Client: The target is a beta-lactamase from Alphaproteobacteria: MTEYLCKTCGTQYPDQNPDPELPPSHCPICEDERQYVPETGQQWITSSELKAQHKIKRTEHGPGLYSFEIVPRAAIGQRAFFIQTPYGNILWDCLAILDQSTIDWIKNKGGLAAIAISHPHYYTAMGDWSDAFDQAEIYLHHDDAKWVQKWHPAVHHWTGNNIKLNTDITLIKCGGHFEGGTVLHWQQGKGFLFTGDIMQIVADRKYVSFMRSYPNYIPLPATKVKEIGNSVADYDFDTVHGAFAGRTISNNGKQAVERSVTRYINALQAS

The starting design is a 73-residue minibinder: SEDERIQSQIREIFRKYVEIFLRSENLSDEEAEQLYQQFRSEMDQLMEGVENPELKDLMDVMLDNFEIILLQR

Backbone model:
């Protein structure tokens, strides 16, 4: 009831000591160079208040693939993906709320086997999502562990450059935006890549872009951009789904990533 | 050099508009689109007649990145 969320980024915080009715004094996520604190100051909202003002919109993207987003928009405004596989259902990234209609819908589809999250900005209310689906395991890369603001027993801090969640799903550490920045590869048809903020699909849907910080314009150096490209080079994918509604490259996604790496590096060398 | 001056101006225009964004409160979709078009117009004017492909790539990346900042506002 009193567990506050940051209104700017959607990160959920534990009840504060000594008085759980008071919000946190600050948001370490928003104070980081990858985010910002609004000029009017940090604002807080309870889970109950946020649910009273918002609901989840579900969108179907094809067989076994759906996305969720908060409407009206709250916090950063990202979408999360629900991916059905023969080996269990996966939630990719997360949202600051979970409403009862979405719980019922997911349970009717067989629940969640796991939750995997691209980076700390999208951890949001991951504990609430895990709790709703029988403590579904939450996969976060170990290199981002210091950014967890609210501990949860279902969190698994995986290590290394990749890990298979099941026969069809691989998590790939790319780094970049965050040290443990992760993308998801789904081996279905010609292949799907889900990128969160690790690679943002630009307005033309033919390129992706890269940043350490979008709101403070801190670019990635060429070595980090090359590492992202190399991390996915051995995987086949035709479709790239980014973090925001409508931001999908529908075909030739691998070629789009490759040309985007080249263009970004050229931009870094413009002088 | 002329290319170095243009590069500096691209970055300065970008910084200007990021500052405007950071000072804004609760931009509507329409207000965000208007801000993007102002930014794009200023960049297009600066880049008139510029042939250096690395400067064109820099401008394209800056346009894309500001649009993304506005998208996730």
């Amino acid at each position: 009831m009193t567990e506050y969320l940051c209104k700017t980024c959607g990160t959920q915080y534990p009840d504060q000591n000594p008085d759980p009715e008071l919000p946190p004094s600050h948001c370490p996520i928003c104070e980081d160079e990858r985010q910002y604190v609004p000029e009017t100051g940090q604002q807080w909202i309870t889970s109950s208040e946020l649910k009273a003002q918002h609901k989840i919109k579900r969108t179907e993207h094809g067989p076994g693939l759906y996305s969720f987003e908060i409407v009206p928009r709250a916090a950063i405004g990202q979408r999360a993906f629900f991916i059905q596989t023969p080996y269990g259902n996966i939630l990719w990234d997360c949202l600051a709320i979970l409403d009862q209609s979405t719980i019922d819908w997911i349970k009717n589809k067989g629940g969640l086997a796991a939750i995997a999250i691209s980076h700390p900005h999208y951890y949001t209310a991951m504990g609430d999502w895990s709790d709703a689906f029988d403590q579904a395991e939450i996969y976060l890369h170990h290199d981002d562990a210091k950014w967890v603001q609210k501990w949860h027993p279902a969190v698994h801090h995986w290590t290394g450059n990749n890990i298979k969640l099941n026969t069809d799903i691989t998590l790939i550490k790319c780094g970049g935006h965050f040290e443990g920045g992760t993308v998801l590869h789904w081996q279905q048809g010609k292949g799907f890549l889900f990128t969160g903020d690790i690679m943002q699909i630009v307005a033309d849907r033919k390129y992706v872009s890269f940043m350490r910080s979008y709101p403070n314009y801190i670019p990635l150096p060429a070595t980090k951009v090359k590492e992202i490209g190399n991390s996915v080079a051995d995987y086949d994918f035709d479709t790239v789904h980014g973090a925001f509604a409508g931001r999908t490259i529908s075909n030739n996604g691998k070629q789009a990533v490759e040309r985007s790496v080249t263009r970004y590096i050229n931009a870094l060398q413009a002088s | 050099s002329e290319d170095e001056r243009i590069q500096s101006q691209i970055r300065e225009i970008f910084r200007k508009y990021v500052e405007i964004f950071l000072r804004s409160e609760n931009l509507s979709d329409e207000e965000a689109e208007q801000l993007y078009q102002q930014f794009r117009s200023e960049m297009d004017q600066l880049m008139e007649g510029v042939e250096n492909p690395e400067l064109k790539d820099l401008m394209d990346v800056m346009l894309d990145n500001f649009e993304i900042i506005l998208l996730q506002r």

How does it sit?

Consultant: Every structure and binding outcome here is a computational prediction, with no assay behind it. The binder's third helix makes most of the contacts. Its Val61 rests on target Tyr264 and Ala267, its Asp60 and Asp64 form salt bridges with target Arg263, and its Glu67 pairs with target Arg247. Binder residues 68, 69, 71 and 72 lie against target loops carrying Tyr214 and Phe244. From the first helix, Phe14 reaches target Tyr217.

Client: Binder Leu22 touches target Tyr36, while binder Gln72 hydrogen-bonds to target Gln200 and Arg73 and rests on Phe244. Suppose someone swaps in L22K+Q72M. Is that an upgrade?

Consultant: Yes, a predicted upgrade, and this candidate becomes the reference, the best design so far, on which further changes are made. Lys22 has no steady partner. Met72 loses the bond to target Gln200, keeps the other contacts and adds target Tyr214. A flexible nonpolar chain may suit those aromatic rings, but neither change can be credited alone.

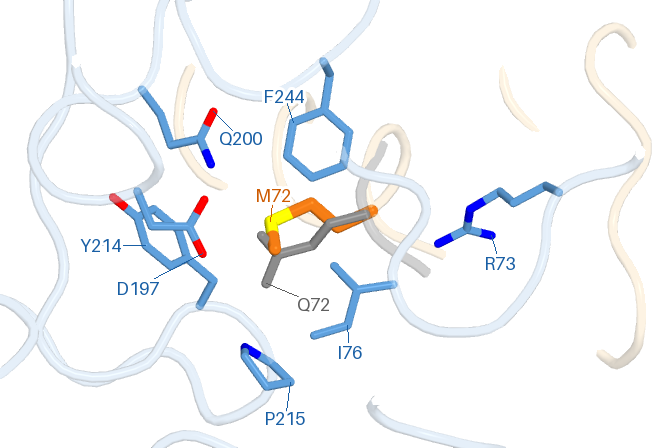
Q72M is shown with the old side chain in gray, the new in orange, and target residues including Gln200, Tyr214 and Phe244 in blue. Only one of the repeated predictions is pictured each time, with dashes for its possible hydrogen bonds; the text counts only contacts that most of the models share.

Client: Leu71, near the end of the binder's third helix, lies against target Phe244 and Arg247. Does L71P weaken or strengthen the association?

Consultant: It weakens it in the model, so Leu71 stays. Proline only grazes target Arg73 and Arg247. The likely cost is lost packing, perhaps with some strain, since proline cannot donate a helical backbone hydrogen bond.

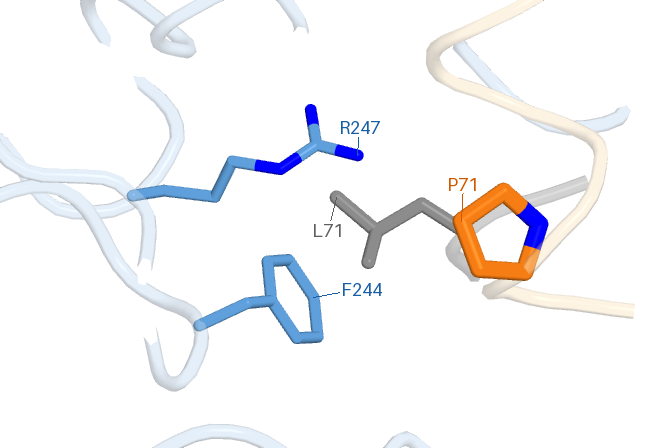
L71P appears beside target Phe244 and Arg247.

Client: Binder Glu67 touches target Ala203 as well as pairing with Arg247. Evaluate E67W: better binder, worse binder, or equivalent?

Consultant: A far worse binder, by prediction, and the reference stands. The candidate cannot be placed reliably on the target, so its contacts are unknown. Trading a charge pair for a bulky neutral ring is a plausible cause.

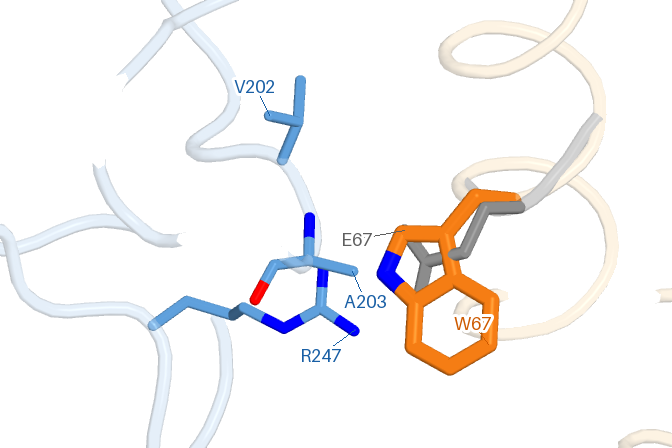
E67W is laid onto the earlier design's pose, beside target Val202, Ala203 and Arg247.

Client: Phe21, in the binder's first helix, has no steady target contact. Tell me what F21M does to affinity.

Consultant: It leaves predicted affinity about unchanged and is not carried forward. Methionine finds no lasting partner either, which probably explains why.

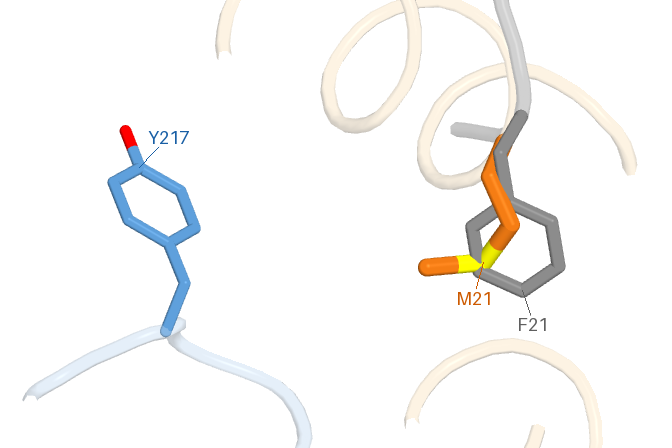
F21M is shown with target Tyr217.

Client: Back to binder Glu67, against target Ala203 and Arg247. Would E67V strengthen the grip?

Consultant: No, it greatly weakens the predicted grip, again leaving no trustworthy placement. Glu67 stays. Since a small neutral residue and a large one both fare badly, the missing charge is a likelier explanation than bulk alone.

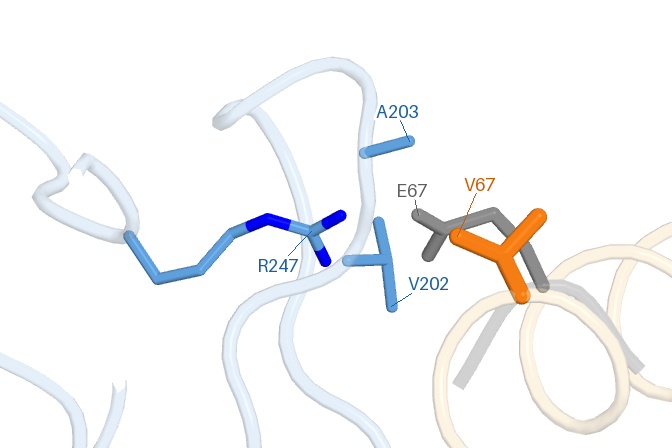
E67V appears with target Val202, Ala203 and Arg247.

Client: Gln7, early in the binder's first helix, touches target Ser271. Q7A: keep or toss?

Consultant: Keep; computed binding improves, making this the reference. Ala7 still touches target Ser271, binder Glu4 joins it, and binder Arg11 hydrogen-bonds to the backbone of target Ala270. The small, helix-favoring alanine may let its neighbors settle closer, although binder Glu25 also nears the like-charged target Glu39.

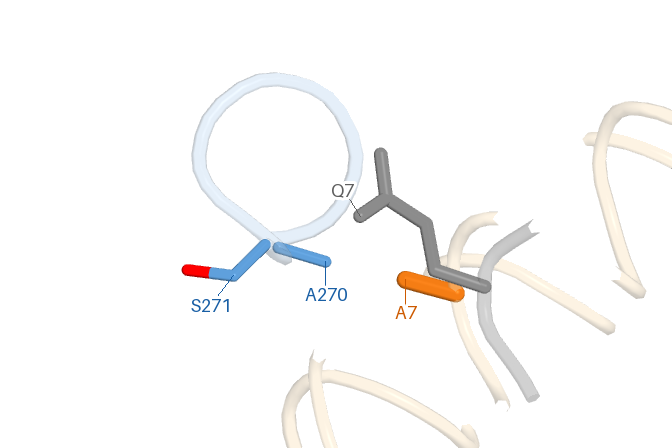
Q7A is shown beside target Ala270 and Ser271.

Client: Binder Arg15, in the first helix, grazes target Tyr217, and binder Asp60 has its salt bridge to target Arg263. Would swapping in R15K+D60A be an upgrade?

Consultant: No, the prediction is more of a wash, and neither change is kept. Lys15 has no steady contact, while Ala60 still leans on target Arg263 without the bridge. That bridge may be dispensable because binder Asp64 pairs with the same arginine, though the two changes could also offset each other.

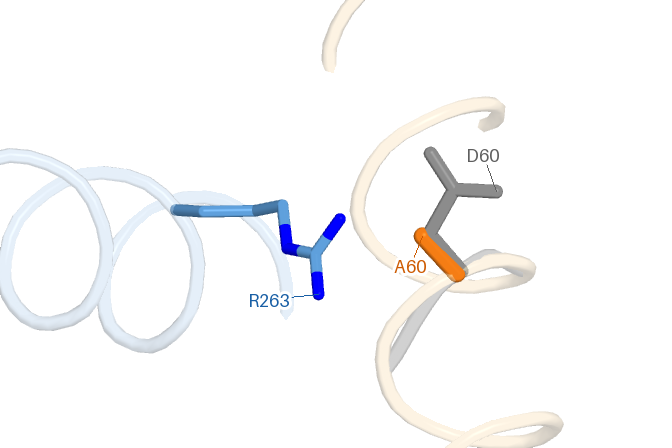
D60A appears next to target Arg263.

Client: Binder Met72 lies against target Tyr214 and Phe244, with a backbone hydrogen bond to target Arg73. Does M72W weaken or strengthen the association?

Consultant: It weakens the modelled association, so Met72 remains. Tryptophan keeps both aromatic neighbors and reaches target Ile76, Asp197 and Pro215, but the backbone bond disappears. The rigid ring may displace the helix end. Touching more residues need not mean fitting better.

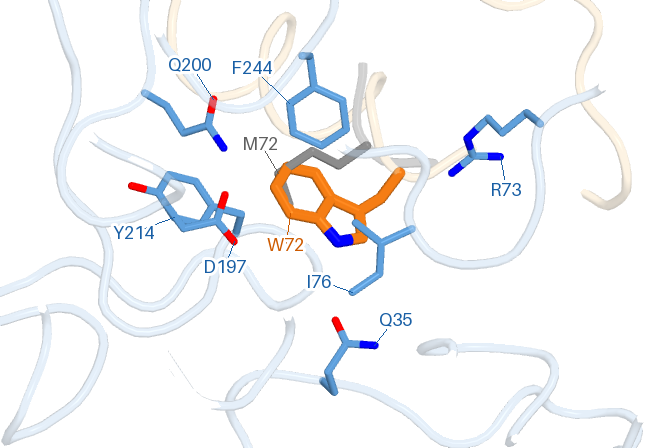
M72W is shown among target residues including Arg73, Ile76, Asp197, Tyr214 and Phe244.

Client: Asn65, in the binder's third helix, hydrogen-bonds to target Ser209 and touches Met211. Is N65D better, worse or equivalent?

Consultant: A better binder, as computed, and the new reference. Asp65 keeps both contacts. Binder Ile68 gains target Val202 and binder Ile69 gains target Tyr217, while binder Asp60 loses its salt bridge. A carboxylate may accept the serine's hydrogen bond more strongly, with almost no change in shape.

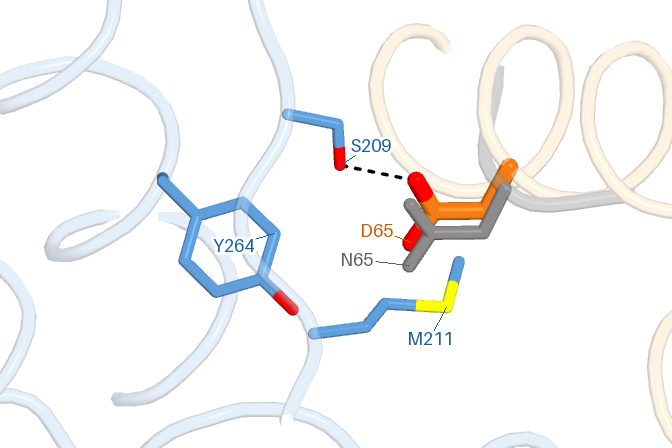
N65D appears with target Ser209, Met211 and Tyr264.

Client: Glu33, in the binder's second helix, has no regular partner on the target. What does E33A do to affinity?

Consultant: Expected affinity stays about level, and the reference is unchanged. Alanine makes no steady contact either, so this position probably lies too far from the interface to matter.

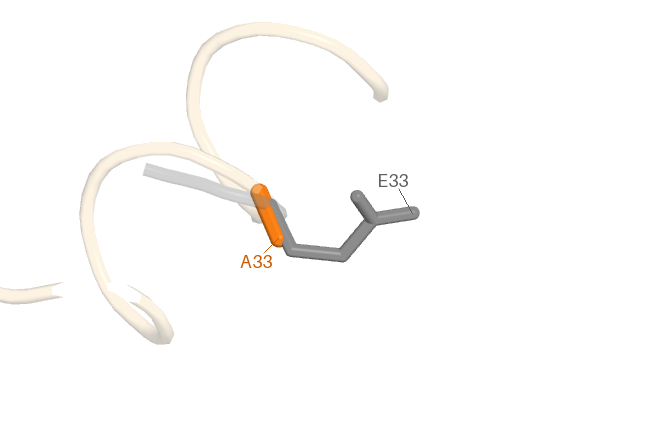
E33A is shown with no target residue near enough to draw.

Client: Ile69, in the binder's third helix, rests on target Tyr217. Would I69M strengthen the grip?

Consultant: Yes, it strengthens predicted binding and joins the reference. Met69 touches the same tyrosine, so the differences lie elsewhere. Binder Lys22 hydrogen-bonds to the backbone of target Asn216, binder Asp65 meets target Tyr264, and binder Arg73 gains a backbone hydrogen bond with target Tyr36. Binder Leu58 and Leu71 lose touch with target Ala270 and Arg247, respectively. Perhaps the unbranched chain lets the binder seat itself differently.

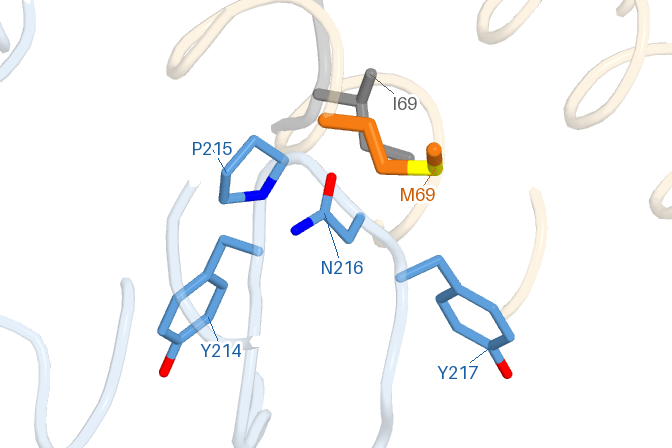
I69M appears beside target Tyr214, Pro215, Asn216 and Tyr217.

Client: Glu25, in a binder loop, sits against target Glu39, another negative charge. E25H: keep or toss?

Consultant: Either; modelled binding is essentially unaffected, so the reference retains Glu25. Histidine touches target Tyr36 and hydrogen-bonds to target Asn216 and the Pro215 backbone. However, binder Lys22 loses its own bond to that loop, so the gains and the loss may cancel.

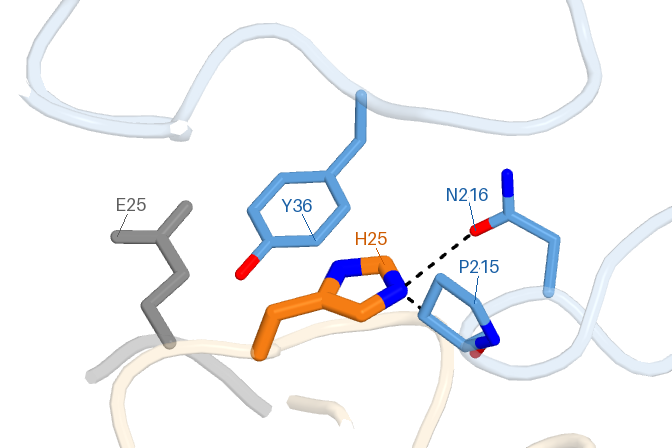
E25H is shown with target Tyr36, Pro215 and Asn216, the old binder laid onto the new pose.

Client: Val61, in the binder's third helix, nestles against Arg263, Tyr264 and Ala267 on a target helix. Suppose someone swaps in V61S. An upgrade?

Consultant: No, a large predicted downgrade, and Val61 stays. Serine only brushes target Tyr264 and Ala267. Binder Asp65 loses a hydrogen bond to that tyrosine, and binder Lys22 parts from target Asn216. A small polar group probably cannot fill this patch, and the loosening seems to spread.

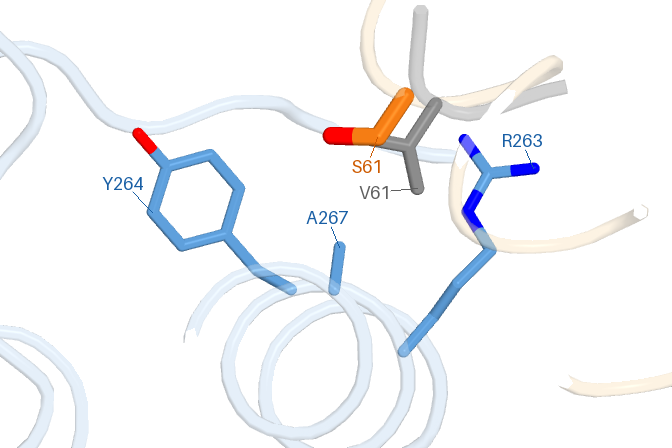
V61S appears with target Arg263, Tyr264 and Ala267.

Client: Binder Glu67 still touches target Ala203 and pairs with Arg247. Does E67D weaken or strengthen the association?

Consultant: It does neither in the prediction, and Glu67 is retained. Aspartate gives up target Ala203 but preserves the salt bridge, and binder Leu71 regains target Arg247. Set beside tryptophan and valine, this suggests that negative charge matters more here than length.

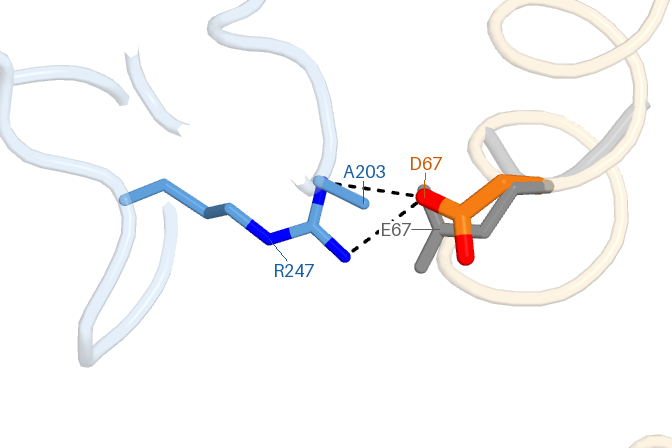
E67D is shown beside target Ala203 and Arg247.

Client: Binder Asp60 now only skims target Arg263. Evaluate D60R: better, worse or equivalent?

Consultant: Equivalent, as computed, and not adopted. Arg60 makes the same marginal contact. Tolerance of a reversed charge, like the earlier candidate containing D60A, suggests this position contributes little.

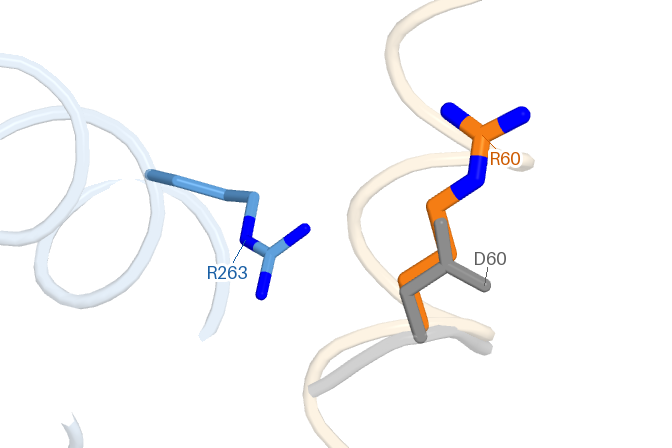
D60R appears next to target Arg263.

Client: Arg23, in the binder's first helix, pairs with target Glu39 in the starting design but has no steady contact in the reference. Tell me what R23A does to affinity.

Consultant: It leaves predicted affinity roughly where it is, so Arg23 stays. Alanine does not engage the target either, and there is apparently little left to lose.

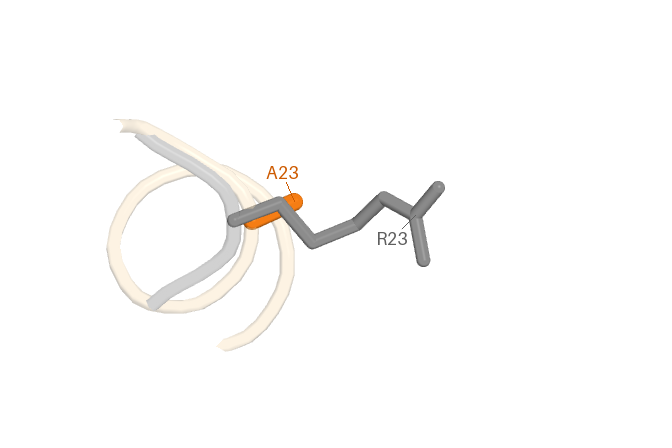
R23A is shown with no target residue within drawing range.

Client: In that same binder helix, Phe14 rests on target Tyr217 and Phe21 grazes target Pro215. Would F14V+F21M strengthen the grip?

Consultant: No, modelled binding holds about steady, and neither change is kept. Val14 still meets the tyrosine, and Met21 has no stable partner. Binder Val18 and Met62 gain contacts with target Tyr217, which may compensate for the smaller side chain at position 14.

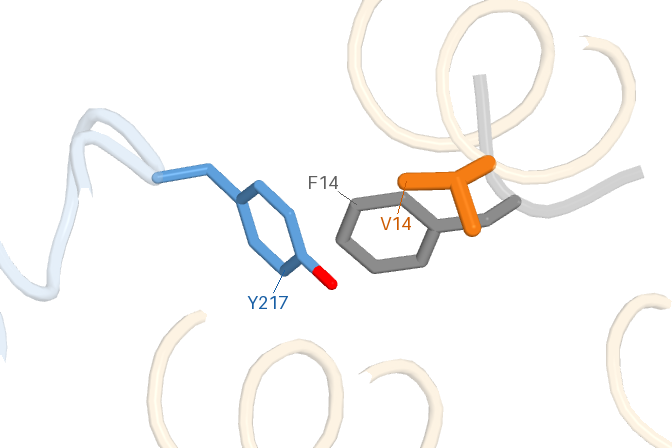
F14V appears beside target Tyr217.

Client: Which design comes out best overall?

Consultant: The one carrying Q7A+L22K+N65D+I69M+Q72M. It is predicted to bind far better than the start, with a confidently modelled interface. Its sequence is: SEDERIASQIREIFRKYVEIFKRSENLSDEEAEQLYQQFRSEMDQLMEGVENPELKDLMDVMLDDFEIMLLMR

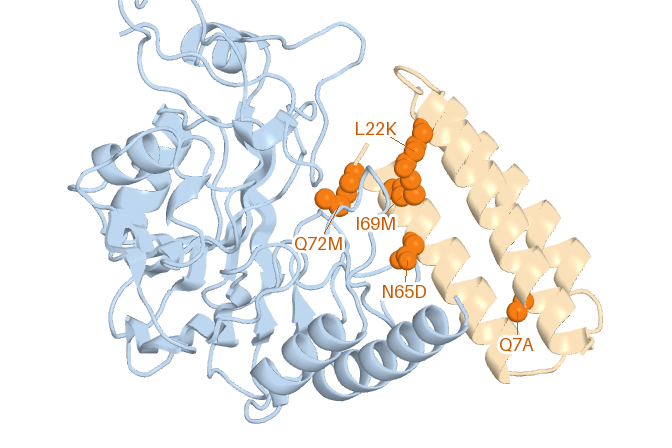
The whole final complex shows the target in pale blue and the binder in pale orange, with side chains that differ from the start as orange spheres.

Client: What does this target want from a binder?

Consultant: The predictions favor a helix that combines nonpolar packing with well-placed acids. The clearest needs are a nonpolar side chain such as valine at binder position 61, against target Tyr264 and Ala267, and glutamate or aspartate at 67, facing target Arg247. They also favor binder Asp65 beside target Ser209, binder Met69 on target Tyr217, and binder Leu71 on target Phe244. In the first helix, alanine is preferred to glutamine at 7. Binder Lys22 and Met72 are supported as a pair.

Binder positions 21, 23, 25, 33 and 60 tolerate the changes tried, as do 14 and 15 within paired changes, so a visible salt bridge or hydrogen bond does not guarantee a benefit. The predictions argue against removing the charge at 67, or placing a small polar residue at 61, proline at 71 or a bulky ring at 72.